Researcher: The target is a DUF2796 domain-containing protein from Oceanospirillales: MRQFFQKLASVSLVLAMSTSAFGNEATKHSEHSEHSESLSPHIHGKAELQIVLEDNQLSVELNSPAMNLLGFEHGIRNAKDQLVVETVRARLENPNDLFFFNYGGCVLEQQSADFSDLLITHKNVQANHEHHENHKQDNNSHNDIKATYLYHCDKPNSLHSAVIRLLAIFPNITSLQVQWIFHNRQGVTTLSHEHNEINFR

The starting design is a 77-residue minibinder: QQQQQQQQRRRRLRNREFQREERRMLRKALRRLQEQLEQAQQSGGGADQEQQIQNFQRLIQLLERRYRRVVRQEQQQ

In silico complex, binder last:
Amino acid sequence: MRQFFQKLASVSLVLAMSTSAFGNEATKHSEHSEHSESLSPHIHGKAELQIVLEDNQLSVELNSPAMNLLGFEHGIRNAKDQLVVETVRARLENPNDLFFFNYGGCVLEQQSADFSDLLITHKNVQANHEHHENHKQDNNSHNDIKATYLYHCDKPNSLHSAVIRLLAIFPNITSLQVQWIFHNRQGVTTLSHEHNEINFR
Amino acid sequence: QQQQQQQQRRRRLRNREFQREERRMLRKALRRLQEQLEQAQQSGGGADQEQQIQNFQRLIQLLERRYRRVVRQEQQQ
């Protein structure tokens, strides 16, 4: 019976996150607890992809350690780093080269690539004189990059498979865990350089 | 520069609209998963049912974390 835990977890997480105006201090004292909001540990070579289909909307979220995409995890230090970031951003902002959704009539409507962990860490780490790095109150001892894509699919019930070329474009990703939620069906598929197709049965 | 400032403002407005659409869609998907979890909890015991319940609970947690991120990003606008 988990009713008490459900109530506390729901309320605690929301309040702790929204009221963390004081959390800078609590985070500094606190918690080595360092889980990210992700279900998986931060592991180099591994990335996560979530694909959610509801009604006629298909949402895709990529979450990856920065190392897999940039070849480094530190903040932006110089112009060379910035050029790498802009190159990777351009690749992430071209999802038609990353994902091929078969038969659903899916057309990209919106996208976002979030590199803010690199920008914030670069500024905050240099400002923090103490060797007491916040274990990354962001709960990432490593910087992550997120990209989200929203498609409209005219024939969502015909969307039965996808080819994922993300690992070809970012070869440092060696394992991609894909979780998909399509109306009343769900599944997980792990992709690799040798296996880049998903069946949404 | 004024044009760069205007471009940043337009980008923030597009991001807010994107986040609102994503938030609504994720809430529908969460409701559907919660209904499936409730149905699985009512079906009776067994190791397969327990695994199914755990799988729905993991998916709900995963989507709730994503939903909370989107809500936080909206509030930071």

How does it sit?

Modeller: Every structure and effect here comes from a model that predicts and scores the interface, not from measurement. Two binder helices lie across the target's strands. On the first, Phe18 rests against target Gln110, Gln111, Ser112, Thr148 and Leu150, while Met25 covers target Val52, Glu54, Gln57 and Ser59. On the second, Arg66 and Arg69 pair with target Glu61.

Researcher: What does Lys28Gln + Phe56Leu + Arg58Glu + Arg66Gln do?

Modeller: Lys28 and Arg66 form salt bridges with target Asp55 and Glu61, Phe56 meets target Gln186, and Arg58 has no lasting partner. The variant ranks far lower, with no reliable placement. Removing two salt bridges may explain that, but no replacement is isolated.

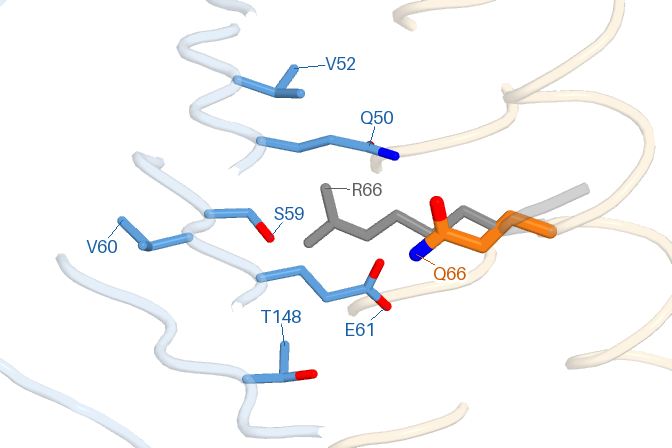
Arg66Gln overlaid on the earlier pose near target Gln50, Ser59 and Glu61, with the old side chain gray, the new orange and target residues blue. These views use one predicted model apiece and draw its polar contacts as dashes; only those that persist from model to model count as bonds in the text.

Researcher: And Glu17Arg + Phe18Leu?

Modeller: Glu17 grazes target Gln110, beside Phe18's patch. The pair is predicted to bind more weakly. The binder shifts, Arg17 finds no partner, and Leu18 reaches only target Glu109 and Gln110, suggesting that lost coverage matters here.

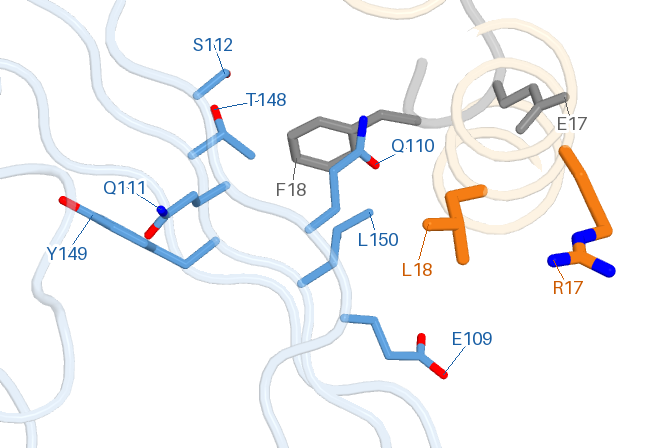
Phe18Leu and Glu17Arg near target Glu109, Gln110 and Leu150.

Researcher: What about Phe18Ile + Arg72His?

Modeller: This removes the same ring, along with an arginine that has no stable contact. It is a predicted loss. Ile18 touches target Glu109, Gln110 and Leu150, and in the shifted pose binder Arg66 loses its salt bridge. The ring may help position both helices.

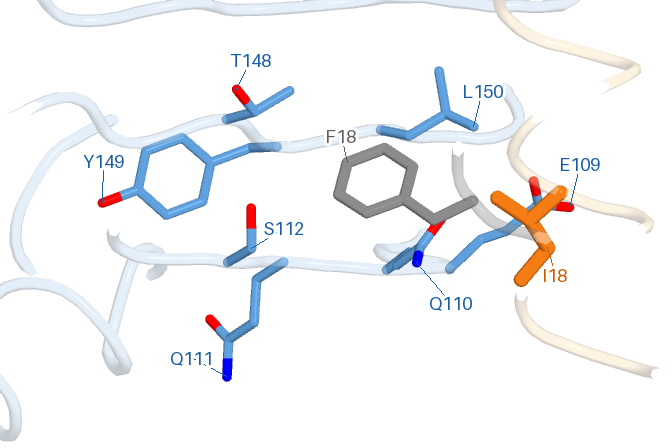
Phe18Ile near target Glu109, Gln110 and Leu150.

Researcher: How does Phe18Leu + Met25Tyr + Phe56Leu + Leu63Val fare?

Modeller: It alters the Phe18 and Met25 patches, plus second-helix contacts with target Gln186 and Ile181. The calculation strongly disfavors it and yields no trustworthy pose, so the cause stays open.

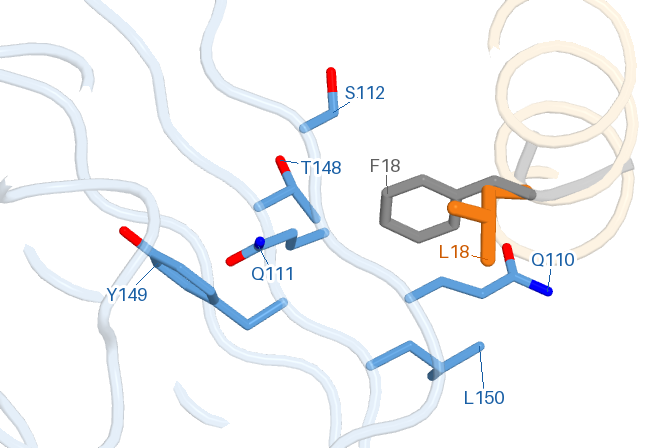
Phe18Leu overlaid on the earlier pose near target Gln110, Thr148 and Leu150.

Researcher: And Glu22Lys + Met25Tyr + Arg65Asn?

Modeller: Glu22 sits near the like-charged target Glu61, Met25 covers the central strands, and Arg65 leans on target Glu37. The predicted loss is large, and the placement uncertain. Tyrosine at 25 recurs and may fit poorly, though it never appears alone.

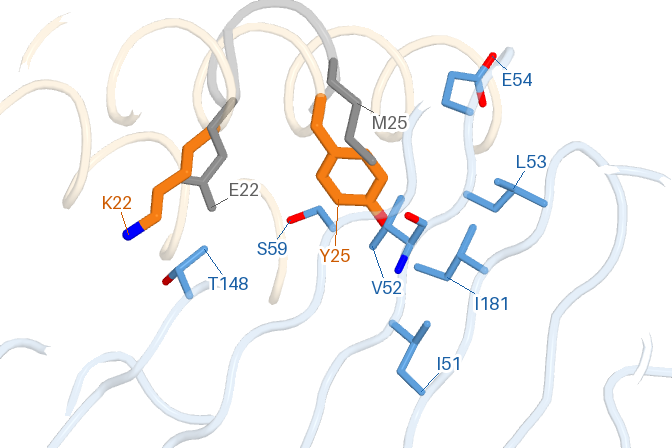
Met25Tyr and Glu22Lys overlaid on the earlier pose near target Val52, Glu54 and Ser59.

Researcher: What happens with Glu21Leu + Ala29Leu + Leu62Met + Arg68Tyr?

Modeller: Glu21 hydrogen-bonds to target Gln110, Ala29 skims target Val52 and Glu54, Leu62 meets target Gln179, and Arg68 is unengaged. This ranks far lower, without a dependable pose. Leucine cannot keep that side-chain hydrogen bond and might crowd position 29.

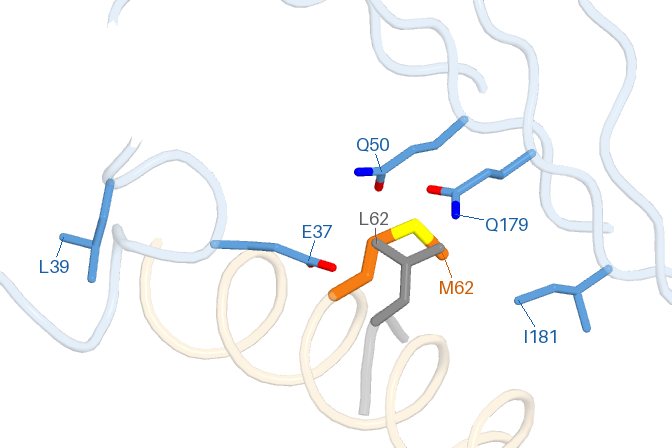
Leu62Met near target Leu39, Gln50 and Gln179.

Researcher: And Ala29Val + Leu59Asn?

Modeller: Ala29 has only that light contact, while Leu59 lies against target Ile181 and Gln186. The pair is predicted to bind more tightly and becomes the template, the design that further replacements build on. Val29 now nestles against target Val52 and Glu54. Asn59 keeps the Ile181 contact and hydrogen-bonds to target Gln186. Better filling, amide pairing or both may outweigh the hydrogen bonds lost elsewhere as the binder shifts.

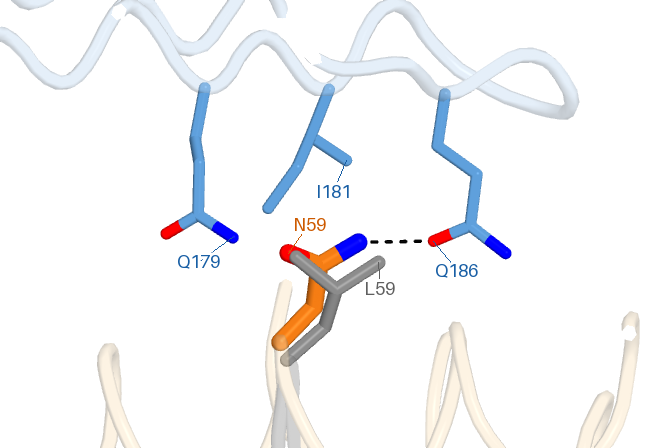
Leu59Asn near target Gln179, Ile181 and Gln186.

Researcher: What does Glu22Leu + Met25His + Leu26Tyr + Gln36Leu do to that template?

Modeller: Glu22 still neighbors target Glu61, and Met25 covers the central strands. Leu26 is unengaged, and Gln36 brushes target His183 and Asn184. This is a predicted gain, and all four carry forward. Leu22 rests on target Thr148, His25 adds a hydrogen bond to target Ser59, Leu36 meets target Asn184, and Tyr26 makes only glancing contact. Relieving charge repulsion and giving the serine a polar partner are plausible reasons.

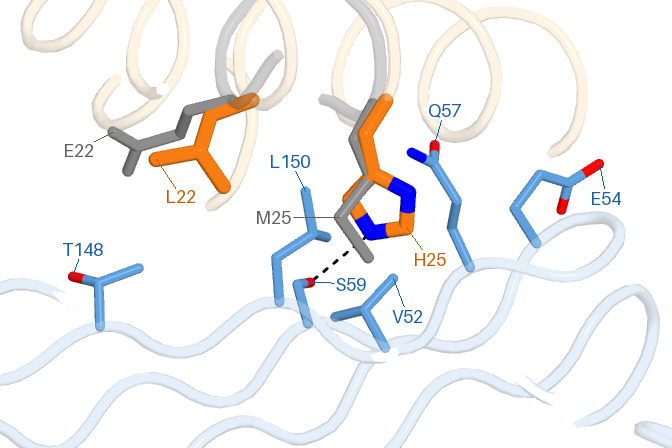
Met25His and Glu22Leu near target Val52, Ser59 and Thr148, with the old binder overlaid on the new pose.

Researcher: How about Gln42Asn + Arg72Gln?

Modeller: Neither residue holds onto the target. The ranking is about level, so the template stays. The new side chains find no partners either, which probably explains it.

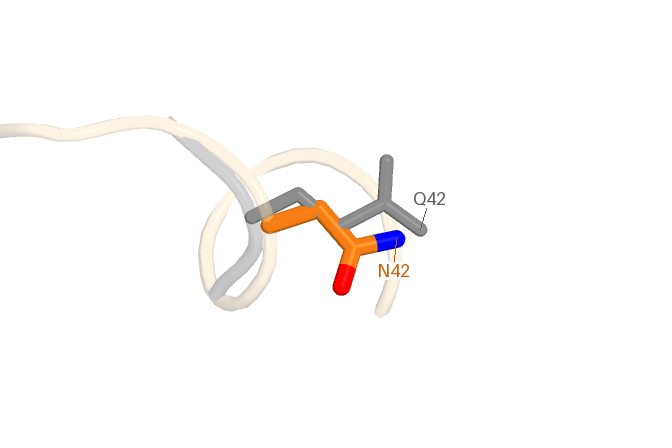
Gln42Asn with the old binder overlaid on the new pose and no target residue close enough to draw.

Researcher: And Phe18Leu + Lys28His + Gln61Met?

Modeller: Phe18 covers its usual patch, Lys28 pairs with target Asp55, and Gln61 grazes target Gly23. The set is predicted to be harmful. Leu18 keeps the patch this time, and Met61 is unengaged. His28 meets target Glu54 but trades the salt bridge for a hydrogen bond, so the lost charge may contribute.

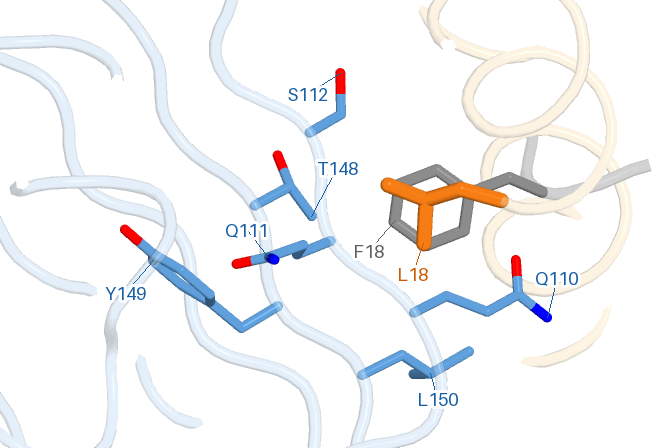
Phe18Leu near target Gln110, Ser112 and Thr148.

Researcher: What comes of Arg27Asn + Gln76Lys?

Modeller: Both positions lack lasting target contacts. The replacements are predicted to be harmless, presumably because they too stay out of the interface. They are not kept.

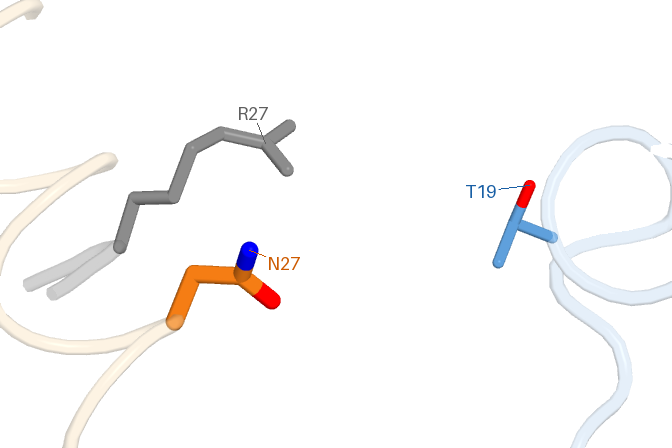
Arg27Asn near target Thr19.

Researcher: And Tyr26Phe + Leu62Glu?

Modeller: Tyr26 skims target Ser59, Glu61 and Thr148, and Leu62 now lies on target Gln50. The variant ranks about the same, leaving the template unchanged. Phe26 just reaches target Ser59, and Glu62 just reaches target Gln50. Neither position seems to bear much load.

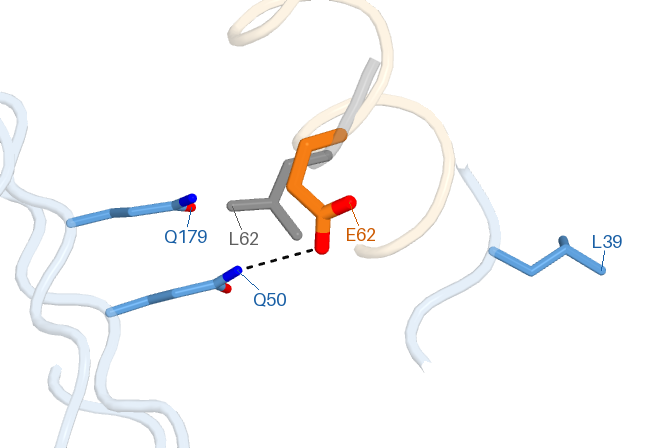
Leu62Glu near target Leu39, Gln50 and Gln179.

Researcher: What about His25Trp + Gln52His + Glu64Phe?

Modeller: His25 sits on target Val52, Gln57 and Ser59, Gln52 brushes target Gln186, and Glu64 is unengaged. The calculation disfavors this round. Trp25 retains the hydrogen bond to target Ser59, and His52 meets target Val188. However, binder Val29 and Arg32 lose their packing against target Glu54, and binder Phe56 leaves target Gln186. The larger ring may displace its neighbors.

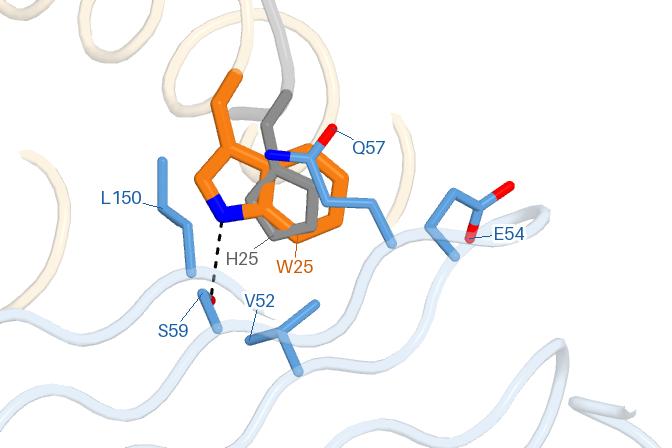
His25Trp near target Val52, Glu54 and Ser59.

Researcher: And Gln42Met + Arg66His?

Modeller: Gln42 has no partner, while Arg66 hydrogen-bonds to target Gln50 and pairs with target Glu61. Predicted binding is essentially unchanged, and the template stays. His66 keeps the hydrogen bond, and binder Tyr26 gains one to target Glu61, perhaps offsetting the missing salt bridge.

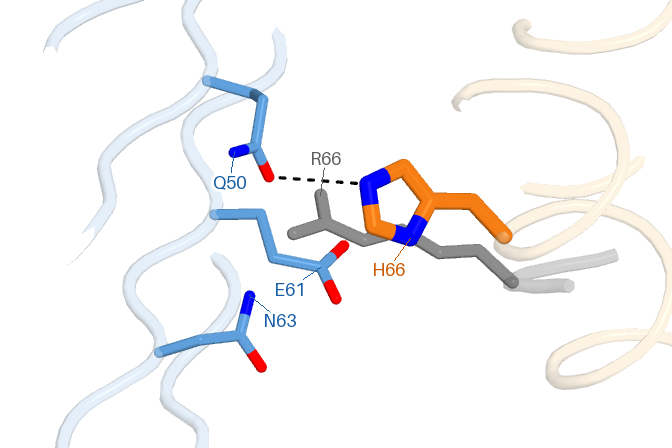
Arg66His near target Gln50, Glu61 and Asn63.

Researcher: How does Gln19Phe + Glu21Asn + Tyr26Thr fare?

Modeller: Gln19 is unengaged, Glu21 now only grazes target Gln57, Gln110 and Leu150, and Tyr26 skims the strands around target Ser59. The variant ranks higher and becomes the template. Asn21 hydrogen-bonds to target Gln110, Phe19 brushes target Ser112, and Thr26 has no steady partner. As the pose adjusts, binder His25 and Arg66 gain hydrogen bonds to target Gln57 and Ser59, respectively. A neutral amide at 21 may suit the neighborhood of acidic target Glu109, though its share cannot be separated.

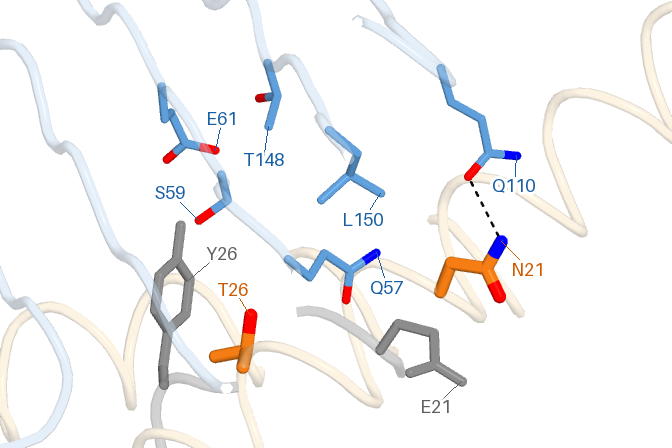
Glu21Asn and Tyr26Thr near target Ser59, Gln110 and Leu150.

Researcher: And Phe18Leu + Gln52Arg + Asn55Gln?

Modeller: Phe18 holds its patch, and the other two lightly touch target Gln186. The result is predicted to be neutral and is not adopted. Leu18 covers less and Arg52 stays peripheral, but Gln55 settles against target Gln186 and hydrogen bonds appear elsewhere. Those may compensate, or this template may depend less on the ring.

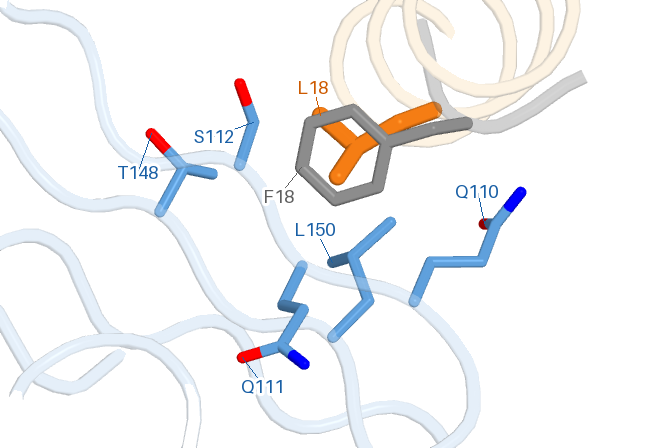
Phe18Leu near target Gln110, Gln111 and Thr148.

Researcher: What about Phe18Leu + Arg66Leu?

Modeller: Phe18 starts on the same patch, and Arg66 bonds with target Gln50, Ser59 and Glu61. This pair is predicted to bind more weakly. Leu18 preserves the patch, whereas Leu66 merely rests on target Gln50. Since the previous round tolerates Leu18, the lost polar contacts at 66 are the likelier cause.

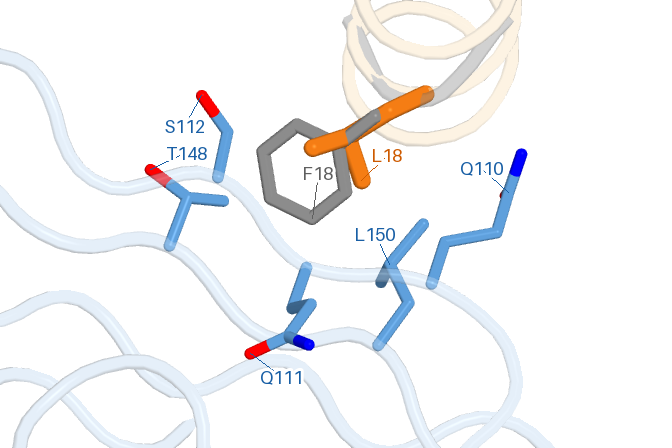
Phe18Leu near target Gln110, Thr148 and Leu150, with the old binder overlaid on the new pose.

Researcher: And His25Phe + Gln57Glu + Leu62Asn + Leu63Val?

Modeller: His25 hydrogen-bonds to target Gln57 and Ser59, and the binder's own Gln57 is unengaged. The two leucines between them graze target Gln50, Gln179 and Ile181. The predicted loss is large. Phe25 covers the central patch without either hydrogen bond, Asn62 gains one to target Gln179, and Val63 skims target Ile181. Losing histidine's bonds may matter, although the accompanying replacements prevent a firm attribution.

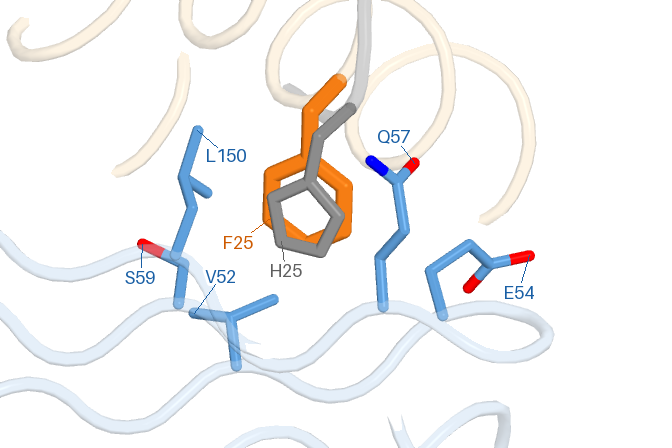
His25Phe near target Val52, Gln57 and Ser59.

Researcher: Which design ranks highest overall?

Modeller: The one carrying Gln19Phe + Glu21Asn + Glu22Leu + Met25His + Leu26Thr + Ala29Val + Gln36Leu + Leu59Asn. It ranks far above the start, with a confidently predicted interface: QQQQQQQQRRRRLRNREFFRNLRRHTRKVLRRLQELLEQAQQSGGGADQEQQIQNFQRNIQLLERRYRRVVRQEQQQ

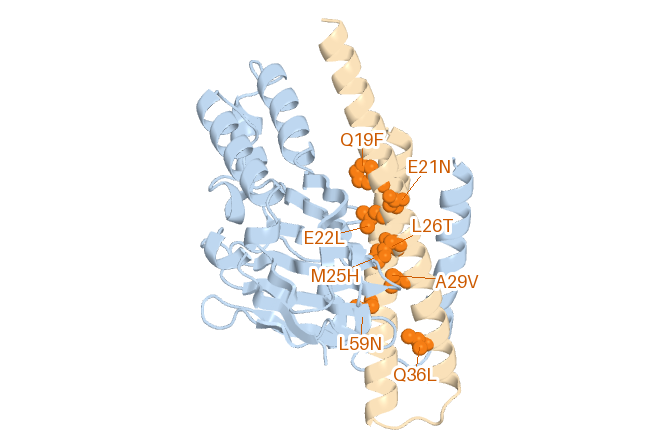
The whole final complex, with the target pale blue, the binder pale orange and side chains that differ from the start as orange spheres.

Researcher: What does this target want from a binder?

Modeller: The predictions favor close packing mixed with polar partners for the target's exposed strands, although every replacement comes in a group, so individual roles are inferred.

On the first helix, they favor Phe18 and Leu22 over target Thr148 and Leu150, with a neutral amide at 21 for target Gln110. Position 25 suits a compact, hydrogen-bonding ring facing target Gln57 and Ser59, and position 29 a small hydrophobic side chain against target Val52. Positive Lys28 and Arg32 match target Asp55 and Glu54, while Leu33 and Leu36 cover target Ile181 and Asn184.

On the second helix, the favored design sets Phe56 and Asn59 against target Gln186, and Arg66 and Arg69 against target Glu61. Position 66 appears to need hydrogen bonding, with histidine tolerated in one setting.

The predictions argue against acidic residues at binder positions 21 and 22, larger aromatics at 25, losing the charge at 28, and leucine at 66. Shrinking Phe18 is tolerated once but never accompanies a predicted gain, and replacements confined to positions outside the interface make little difference.